The target is the globin from Limnobacter sp. CACIAM 66H1.

Target sequence: MKSIRSFVAAIAIIMSIPLSAQAGSEKSLYEQLGGKESIRTVMDDFVVRLKADPRIGDQFAATNADRLASQLTDQVCEAAGGPCKYVGLDMKAAHAGMTITKAHFNALVEVLQVSMNAHSVPFDVQLEVLSMLAPMHRDVITVR

Starting nanobody binder, numbered sequentially along the chain: EVQLVESGGGLVQAGGSLRLSCVASGIDLSWGIQAWYRQPPGNERDWVATIVFELTFYADSVKGRFTVSRDNAKNTLYLQMNSLEPEDTATYYCWDFKHKIWGQGTLVTVSS

Backbone model:
Amino acid sequence: MKSIRSFVAAIAIIMSIPLSAQAGSEKSLYEQLGGKESIRTVMDDFVVRLKADPRIGDQFAATNADRLASQLTDQVCEAAGGPCKYVGLDMKAAHAGMTITKAHFNALVEVLQVSMNAHSVPFDVQLEVLSMLAPMHRDVITVR
Amino acid sequence: EVQLVESGGGLVQAGGSLRLSCVASGIDLSWGIQAWYRQPPGNERDWVATIVFELTFYADSVKGRFTVSRDNAKNTLYLQMNSLEPEDTATYYCWDFKHKIWGQGTLVTVSS
């Protein structure tokens, strides 16, 4: 009595196997991220991971998660060429009075990469997003 | 003038090691994203490793054998290659993500 038909999930797997990362795309970064809803989904995941991280979570213990995710979404959306407008404080002003080390910043970058990877953001697209953080290090890191 | 210059390639026997250098001029590599790629003879350019700030990422074929690093004081990107195999034979290129520039490459030949 044979009841197994191989159902071909393999076709979907073949179609979705990631190729080697290649530079260059005609789509905007916003479109490559899947639009505002997709960005928000990644930011919600990022905020959850951020607040739970033993290296940096204490910096965000009192921060409202929904508000932070919303502000991060607008920031990424605008920077990626989307229709959003970030209206919050600049990075230096937003981090004034915080004790942020280089190690905290490195942990933040890692957590964001993990969140994007968990939501199937292509690696080259992850690099574009992470590249937006690189110039902010001087305004975010408050402890030398 | 902005440029990336690779060096350290050569002939090495299987199981050996090499350290590649990529010296940048006209741009600052610190706090950036850089990568190593390689082009085997007669093939397309393949991704090898990427450094994002202080995070590192590797192609499966080189994990555990290769290490990418950056010395910001020397403005130099490195690739330490250990346990080399004949399949690692290629021209190795460094790449700077921000400026979208390649080096001219350095040839690595691994003999069996």
């Amino acid at each position: 009595m044979k009841s197994i038909r191989s159902f071909v999930a393999a076709i979907a797997i073949i179609m979705s196997i990631p190729l080697s990362a290649q530079a260059g795309s005609e789509k905007s970064l916003y479109e490559q991220l899947g639009g505002k809803e997709s960005i928000r989904t990644v930011m919600d995941d990022f905020v959850v991971r951020l607040k739970a991280d033993p290296r940096i979570g204490d910096q965000f213990a009192a921060t409202n998660a929904d508000r932070l995710a919303s502000q991060l979404t607008d920031q990424v959306c605008e920077a990626a060429g989307g229709p959003c407008k970030y209206v919050g404080l600049d990075m230096k002003a937003a981090h004034a009075g915080m004790t942020i080390t280089k190690a905290h910043f490195n942990a933040l970058v890692e957590v964001l990469q993990v969140s994007m990877n968990a939501h199937s953001v292509p690696f080259d697209v992850q690099l574009e997003v992470l590249s937006m953080l690189a110039p902010m290090h001087r305004d975010v890191i408050t402890v030398r | 003038e902005v440029q990336l210059v690779e060096s350290g390639g050569g002939l090495v026997q299987a199981g050996g090691s090499l350290r590649l250098s990529c010296v940048a001029s006209g741009i600052d590599l610190s706090w950036g994203i850089q990568a190593w790629y390689r082009q085997p003879p007669g093939n397309e350019r393949d991704w090898v490793a990427t450094i994002v700030f202080e995070l590192t990422f590797y192609a499966d074929s080189v994990k555990g054998r290769f290490t990418v690093s950056r010395d910001n004081a020397k403005n130099t990107l490195y690739l330490q290659m250990n346990s080399l195999e004949p399949e690692d034979t290629a021209t190795y290129y460094c790449w700077d993500f921000k400026h979208k520039i390649w080096g001219q490459g350095t040839l690595v030949t691994v003999s069996s």

Every structure and binding effect described here is computed, not measured.

## Mutant 1

Do V52L and F53M undermine what the starting binder does well? Yes, predicted binding falls sharply, so the start remains the baseline, the best design so far. In the binder's CDR2 loop, V52 rests against target L130 and F53 against target F105. The mutant has no reliable modelled placement, so contacts cannot show which mutation is responsible.

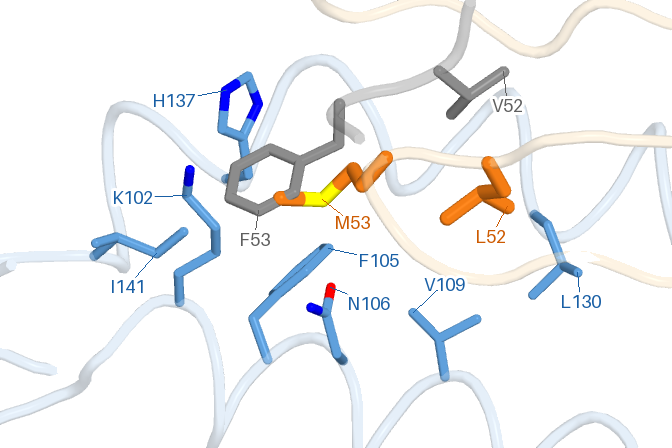
V52L and F53M near target F105 and L130, with old side chains gray, new ones orange and target residues blue. These views use one predicted model apiece and draw its polar contacts as dashes; the discussion ignores those that don't recur across predictions.

## Mutant 2

How would binding shift if the binder took on K100R? It would probably stay about the same, and the baseline stands. At this CDR3 position, lysine and arginine both supply a positive charge for a salt bridge with target E128.

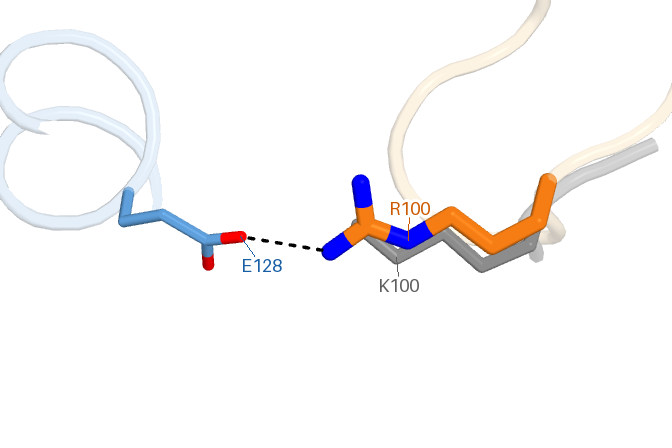
K100R beside target E128.

## Mutant 3

How do W47E, F53S and F97L change affinity? They probably lower it greatly, and are discarded. Framework W47 originally meets target F123, F53 meets target F105, and F97 in CDR3 covers target L127, E128 and S131. Losing three aromatic side chains may remove too much nonpolar surface, though the mutant's docking is uncertain.

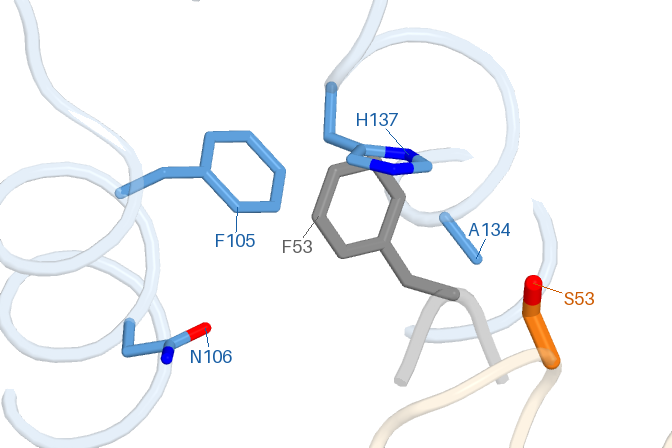
F53S near target F105, N106, A134 and H137.

## Mutant 4

What is the expected outcome of W47N, T56L and K100R? Binding probably improves, and all three enter the baseline. The small, polar N47 only grazes target F123, where tryptophan sat against it. CDR2 position 56 has no lasting target contact before or after, and R100 preserves the bridge to target E128. K100R was neutral alone, which points toward the other two, but the contacts do not explain the gain.

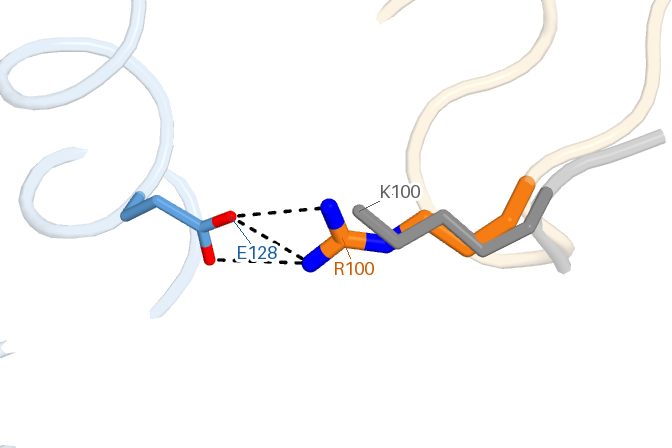
K100R next to target E128.

## Mutant 5

Should the pairing of V52I and F53L be avoided? Yes, predicted binding drops steeply. In the new baseline, F53 nestles among target F105, V109, L133 and A134, whereas leucine reaches only F105. I52 keeps target L130 and adds L127. Leucine may underfill the ring's site, but either mutation could be costly.

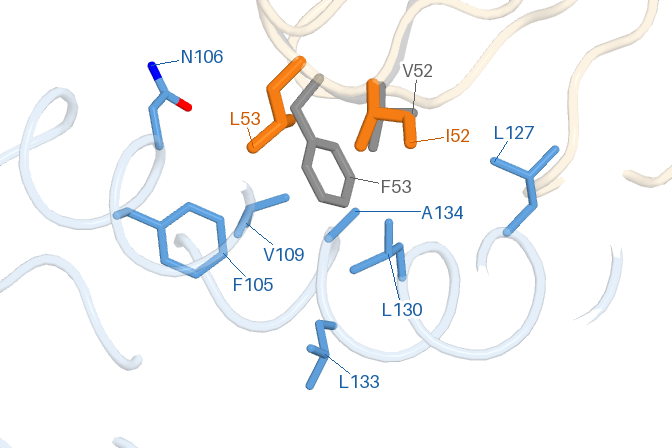
V52I and F53L among target F105, V109, L127 and L130.

## Mutant 6

Do F53K and W95T undermine the baseline's strengths? Yes, expected binding is far weaker, and no dependable bound structure emerges. Lysine brings a charge to the nonpolar site that F53 filled, a plausible penalty. W95 in CDR3 only brushes target L127, but its replacement may matter too.

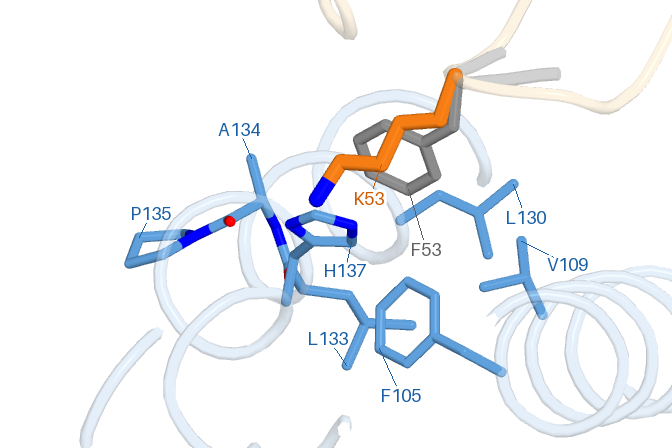
F53K, laid onto the baseline's pose, near target F105, V109, L133 and A134.

## Mutant 7

How would binding shift with N47D, T50I and F97W? It would likely weaken greatly, so none is kept. The binder repositions: D47 loses the faint contact with target F123, and I50 in CDR2 touches target L127 but gives up threonine's contact with F123. W97 trades target S131 for D124 while retaining L127 and E128. Loosening around target F123 may contribute.

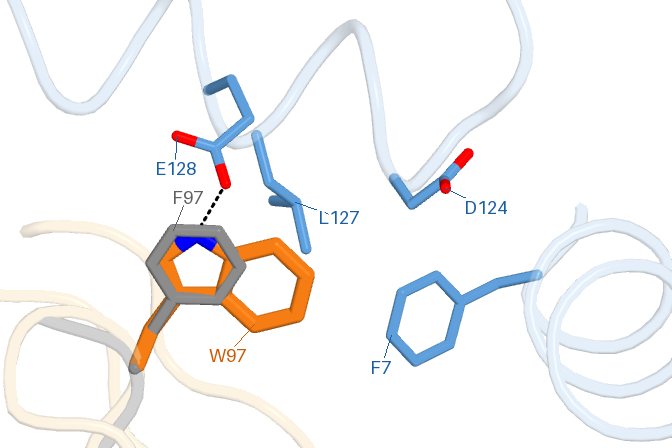
F97W near target D124, L127 and E128, with the old binder laid onto the new pose.

## Mutant 8

How do T50S and V52T change affinity? They probably lower it sharply, leaving no trustworthy placement. Baseline T50 lies against target F123 and L127, and V52 against target L130. Serine removes a methyl group and threonine swaps one for a hydroxyl, so both may suit this greasy patch poorly.

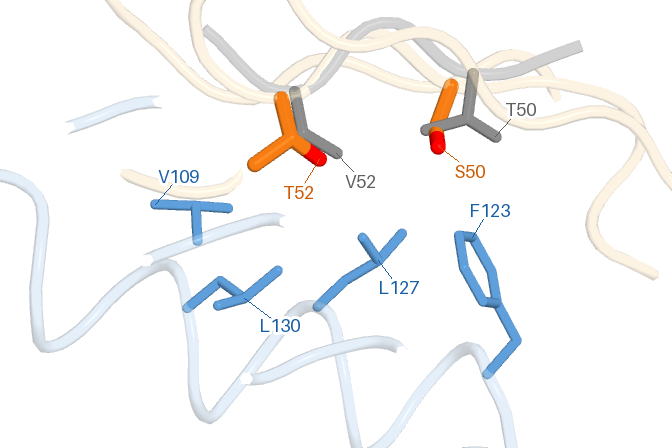
T50S and V52T near target V109, F123, L127 and L130.

## Mutant 9

What is the expected outcome of V52W, E54W and F97N? Binding is probably much diminished, and the new contacts cannot be assigned. In CDR2, baseline E54 forms a salt bridge with target K102 and a hydrogen bond with target N106. Removing that charge, adding bulk beside target L130 and putting a polar amide by target L127 could each hurt.

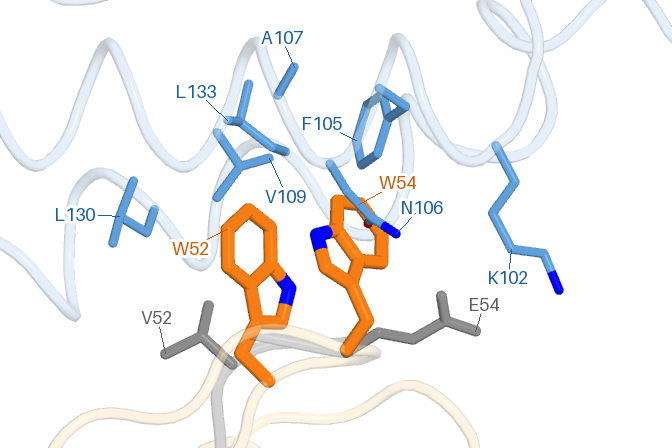
V52W and E54W, laid onto the baseline's pose, near target K102, N106 and L130.

## Mutant 10

Should V52I alone be avoided? Yes, predicted binding falls a long way. Isoleucine keeps valine's contact with target L130 and adds L127, so lost contacts are not the explanation. The site may have little room for an extra carbon. This mutation could by itself account for mutant 5.

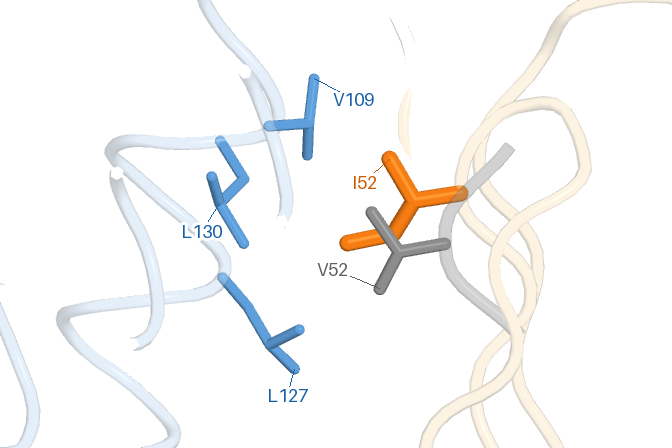
V52I beside target V109, L127 and L130.

## Mutant 11

Do V52W and F53L undermine what the baseline does well? Yes, modelled binding suffers badly, with no convincing docked arrangement. Tryptophan may crowd target L130 where valine fitted, while leucine removes the ring lying among target F105, V109, L133 and A134.

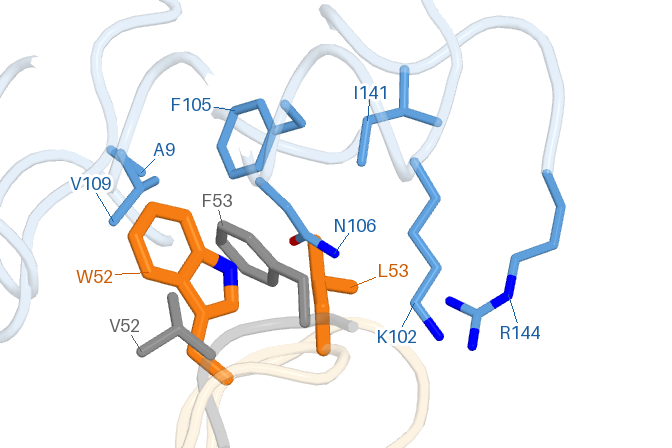
V52W and F53L with target K102, F105, N106 and V109.

## Mutant 12

How would binding shift with F53Y, F97Y and R100N? It would likely weaken, so the baseline stays. Y53 gains hydrogen bonds to the backbone of target L130 and A134 but loses L133. Y97 hydrogen-bonds to target S131 and releases L127, which binder W95 now leans on. N100 loses the salt bridge to target E128, a plausible cost that is not isolated here.

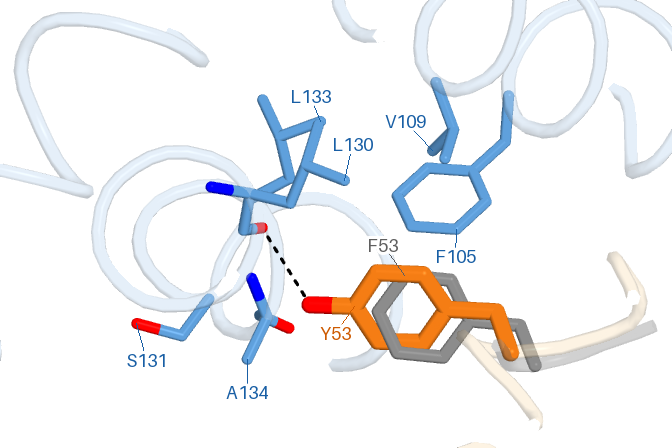
F53Y among target F105, V109, L130 and A134.

## Mutant 13

How do N47L and E54N change affinity? They probably lower it greatly. L47 makes fuller contact with target F123, but neutral N54 merely skims target K102 and N106, losing the salt bridge and hydrogen bond. Binder F53 also lets go of target L133, and binder F97 of target E128. The missing charge is a reasonable suspect.

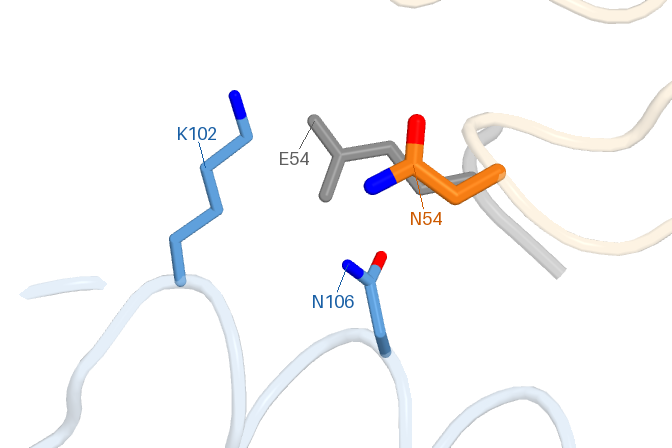
E54N beside target K102 and N106.

## Mutant 14

What is the expected outcome of N47W, V52A and R100K? Binding is probably far poorer. W47 settles against target F123 and K100 bridges to target E128, as in the start, but A52 no longer reaches target L130. The binder moves, and its T50, E54 and F97 lose packing against target F123, K102 and E128, respectively. Alanine may be too small, although restoring W47 could also cost something.

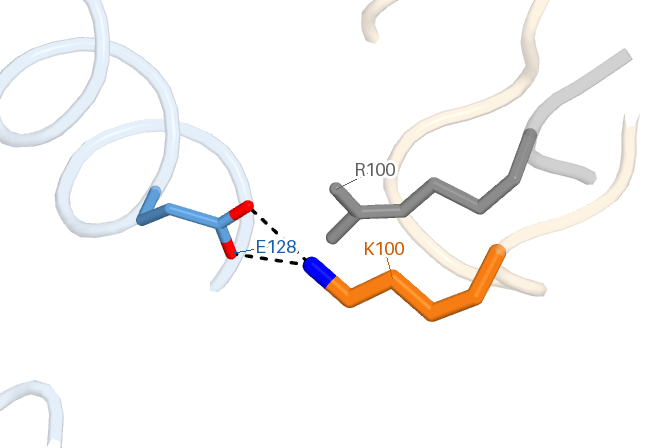
R100K beside target E128.

## Mutant 15

Should F97V be avoided? No, it boosts predicted binding and joins the baseline. Valine keeps target L127 but gives up E128 and S131. As the binder resettles, its Y37 gains a hydrogen bond to target D124, while its W31 leaves target K102 and F105. The smaller side chain may allow a better overall fit despite touching less.

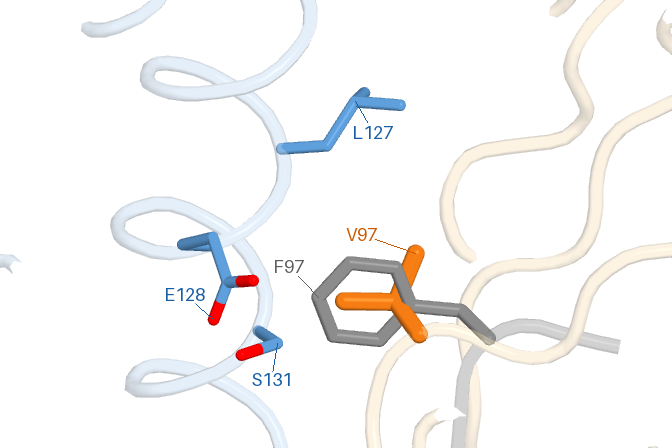
F97V near target L127, E128 and S131.

## Mutant 16

Does R100K undermine the updated baseline? No, predicted binding keeps pace, and R100 is retained. The binder shifts, yet the salt bridge to target E128 survives. As in mutant 2, either positive side chain seems to serve.

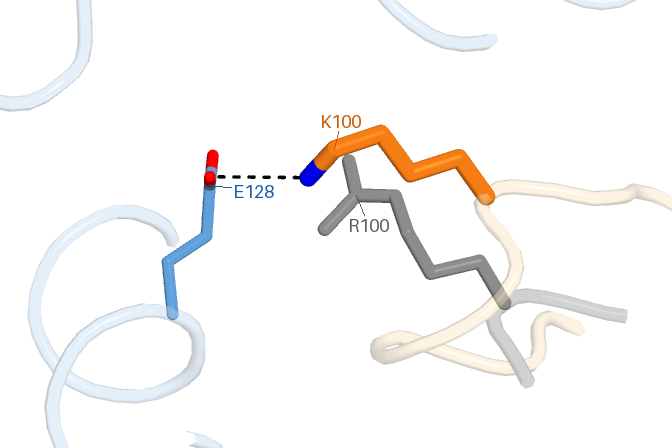
R100K next to target E128.

## Mutant 17

How would binding shift with F53Y and L55V? It would probably strengthen, and both are carried forward. Y53 keeps target F105, L133 and A134, exchanges V109 for L130 and H137, and hydrogen-bonds to the target backbone at L130, S131 and A134. V55 in CDR2 keeps target V109 and E110 and adds N106. In the adjusted pose, binder W31 gains target I141, and binder V52 and F57 gain target V109.

Tyrosine plausibly adds polar anchoring while preserving ring packing, but neither mutation is tested alone. F53Y also appears in the unfavored mutant 12, so its companions seem to matter.

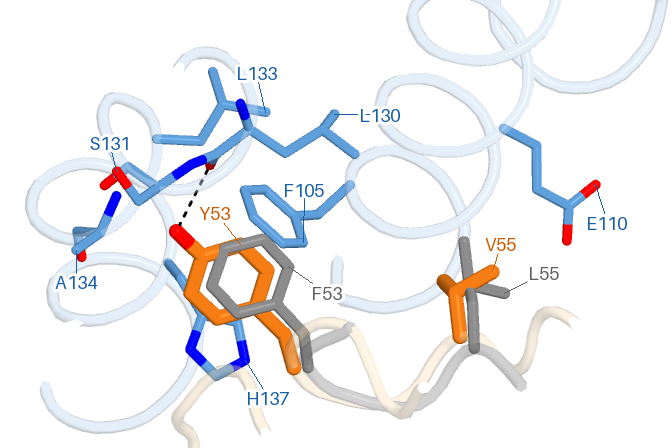
F53Y and L55V with target F105, E110, L130, A134 and H137.

## Mutant 18

How do N47K, Y53H and E54D change affinity? They probably lower it severely, and the binder's position becomes uncertain. Lysine adds charge where N47 now rests against target F123, histidine may fall short of the target backbone that tyrosine bonds to, and aspartate shortens the reach toward target K102. Their effects cannot be separated.

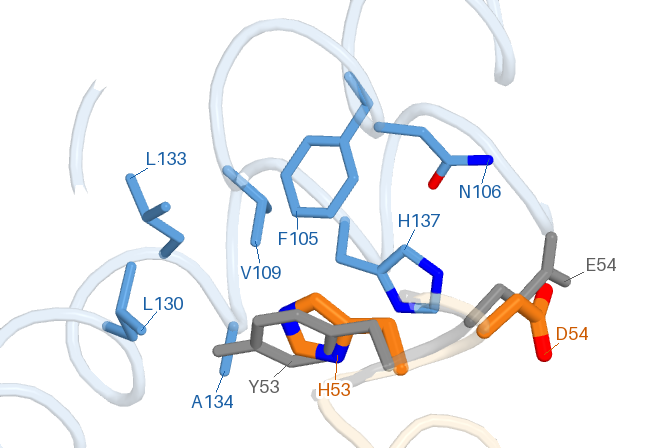
Y53H and E54D, laid onto the baseline's pose, near target F105, N106, L130 and H137.

## The resulting design

The best design overall is mutant 17, predicted to bind far better than the start, with a confidently modelled interface. It carries W47N, F53Y, L55V, T56L, F97V and K100R.

Final sequence: EVQLVESGGGLVQAGGSLRLSCVASGIDLSWGIQAWYRQPPGNERDNVATIVYEVLFYADSVKGRFTVSRDNAKNTLYLQMNSLEPEDTATYYCWDVKHRIWGQGTLVTVSS

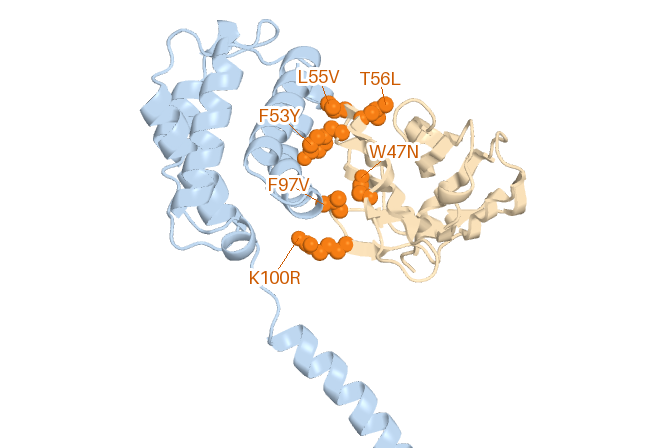
The final complex, with the target pale blue, the binder pale orange and side chains that differ from the start as orange spheres.

## What this target wants

The predictions favor a closely fitted nonpolar center against the target's helices, supplied mostly by CDR2. Binder position 52 prefers valine against target V109 and L130: every mutant replacing it fares far worse, though only isoleucine is tested alone. Position 53 favors a six-membered aromatic ring against target F105, best as a backbone-bonding tyrosine accompanied by V55. At position 97, valine suits target L127 better than phenylalanine. Binder W31, I33, N47, T50 and F57 complete the contact surface.

Around that center, the predictions favor two salt bridges: glutamate at binder position 54 for target K102, and arginine or lysine at 100 for target E128. They argue against resizing V52, putting aliphatic, small polar or charged residues at 53, replacing T50, or removing either charge, with the caution that most of this evidence comes from combined mutations.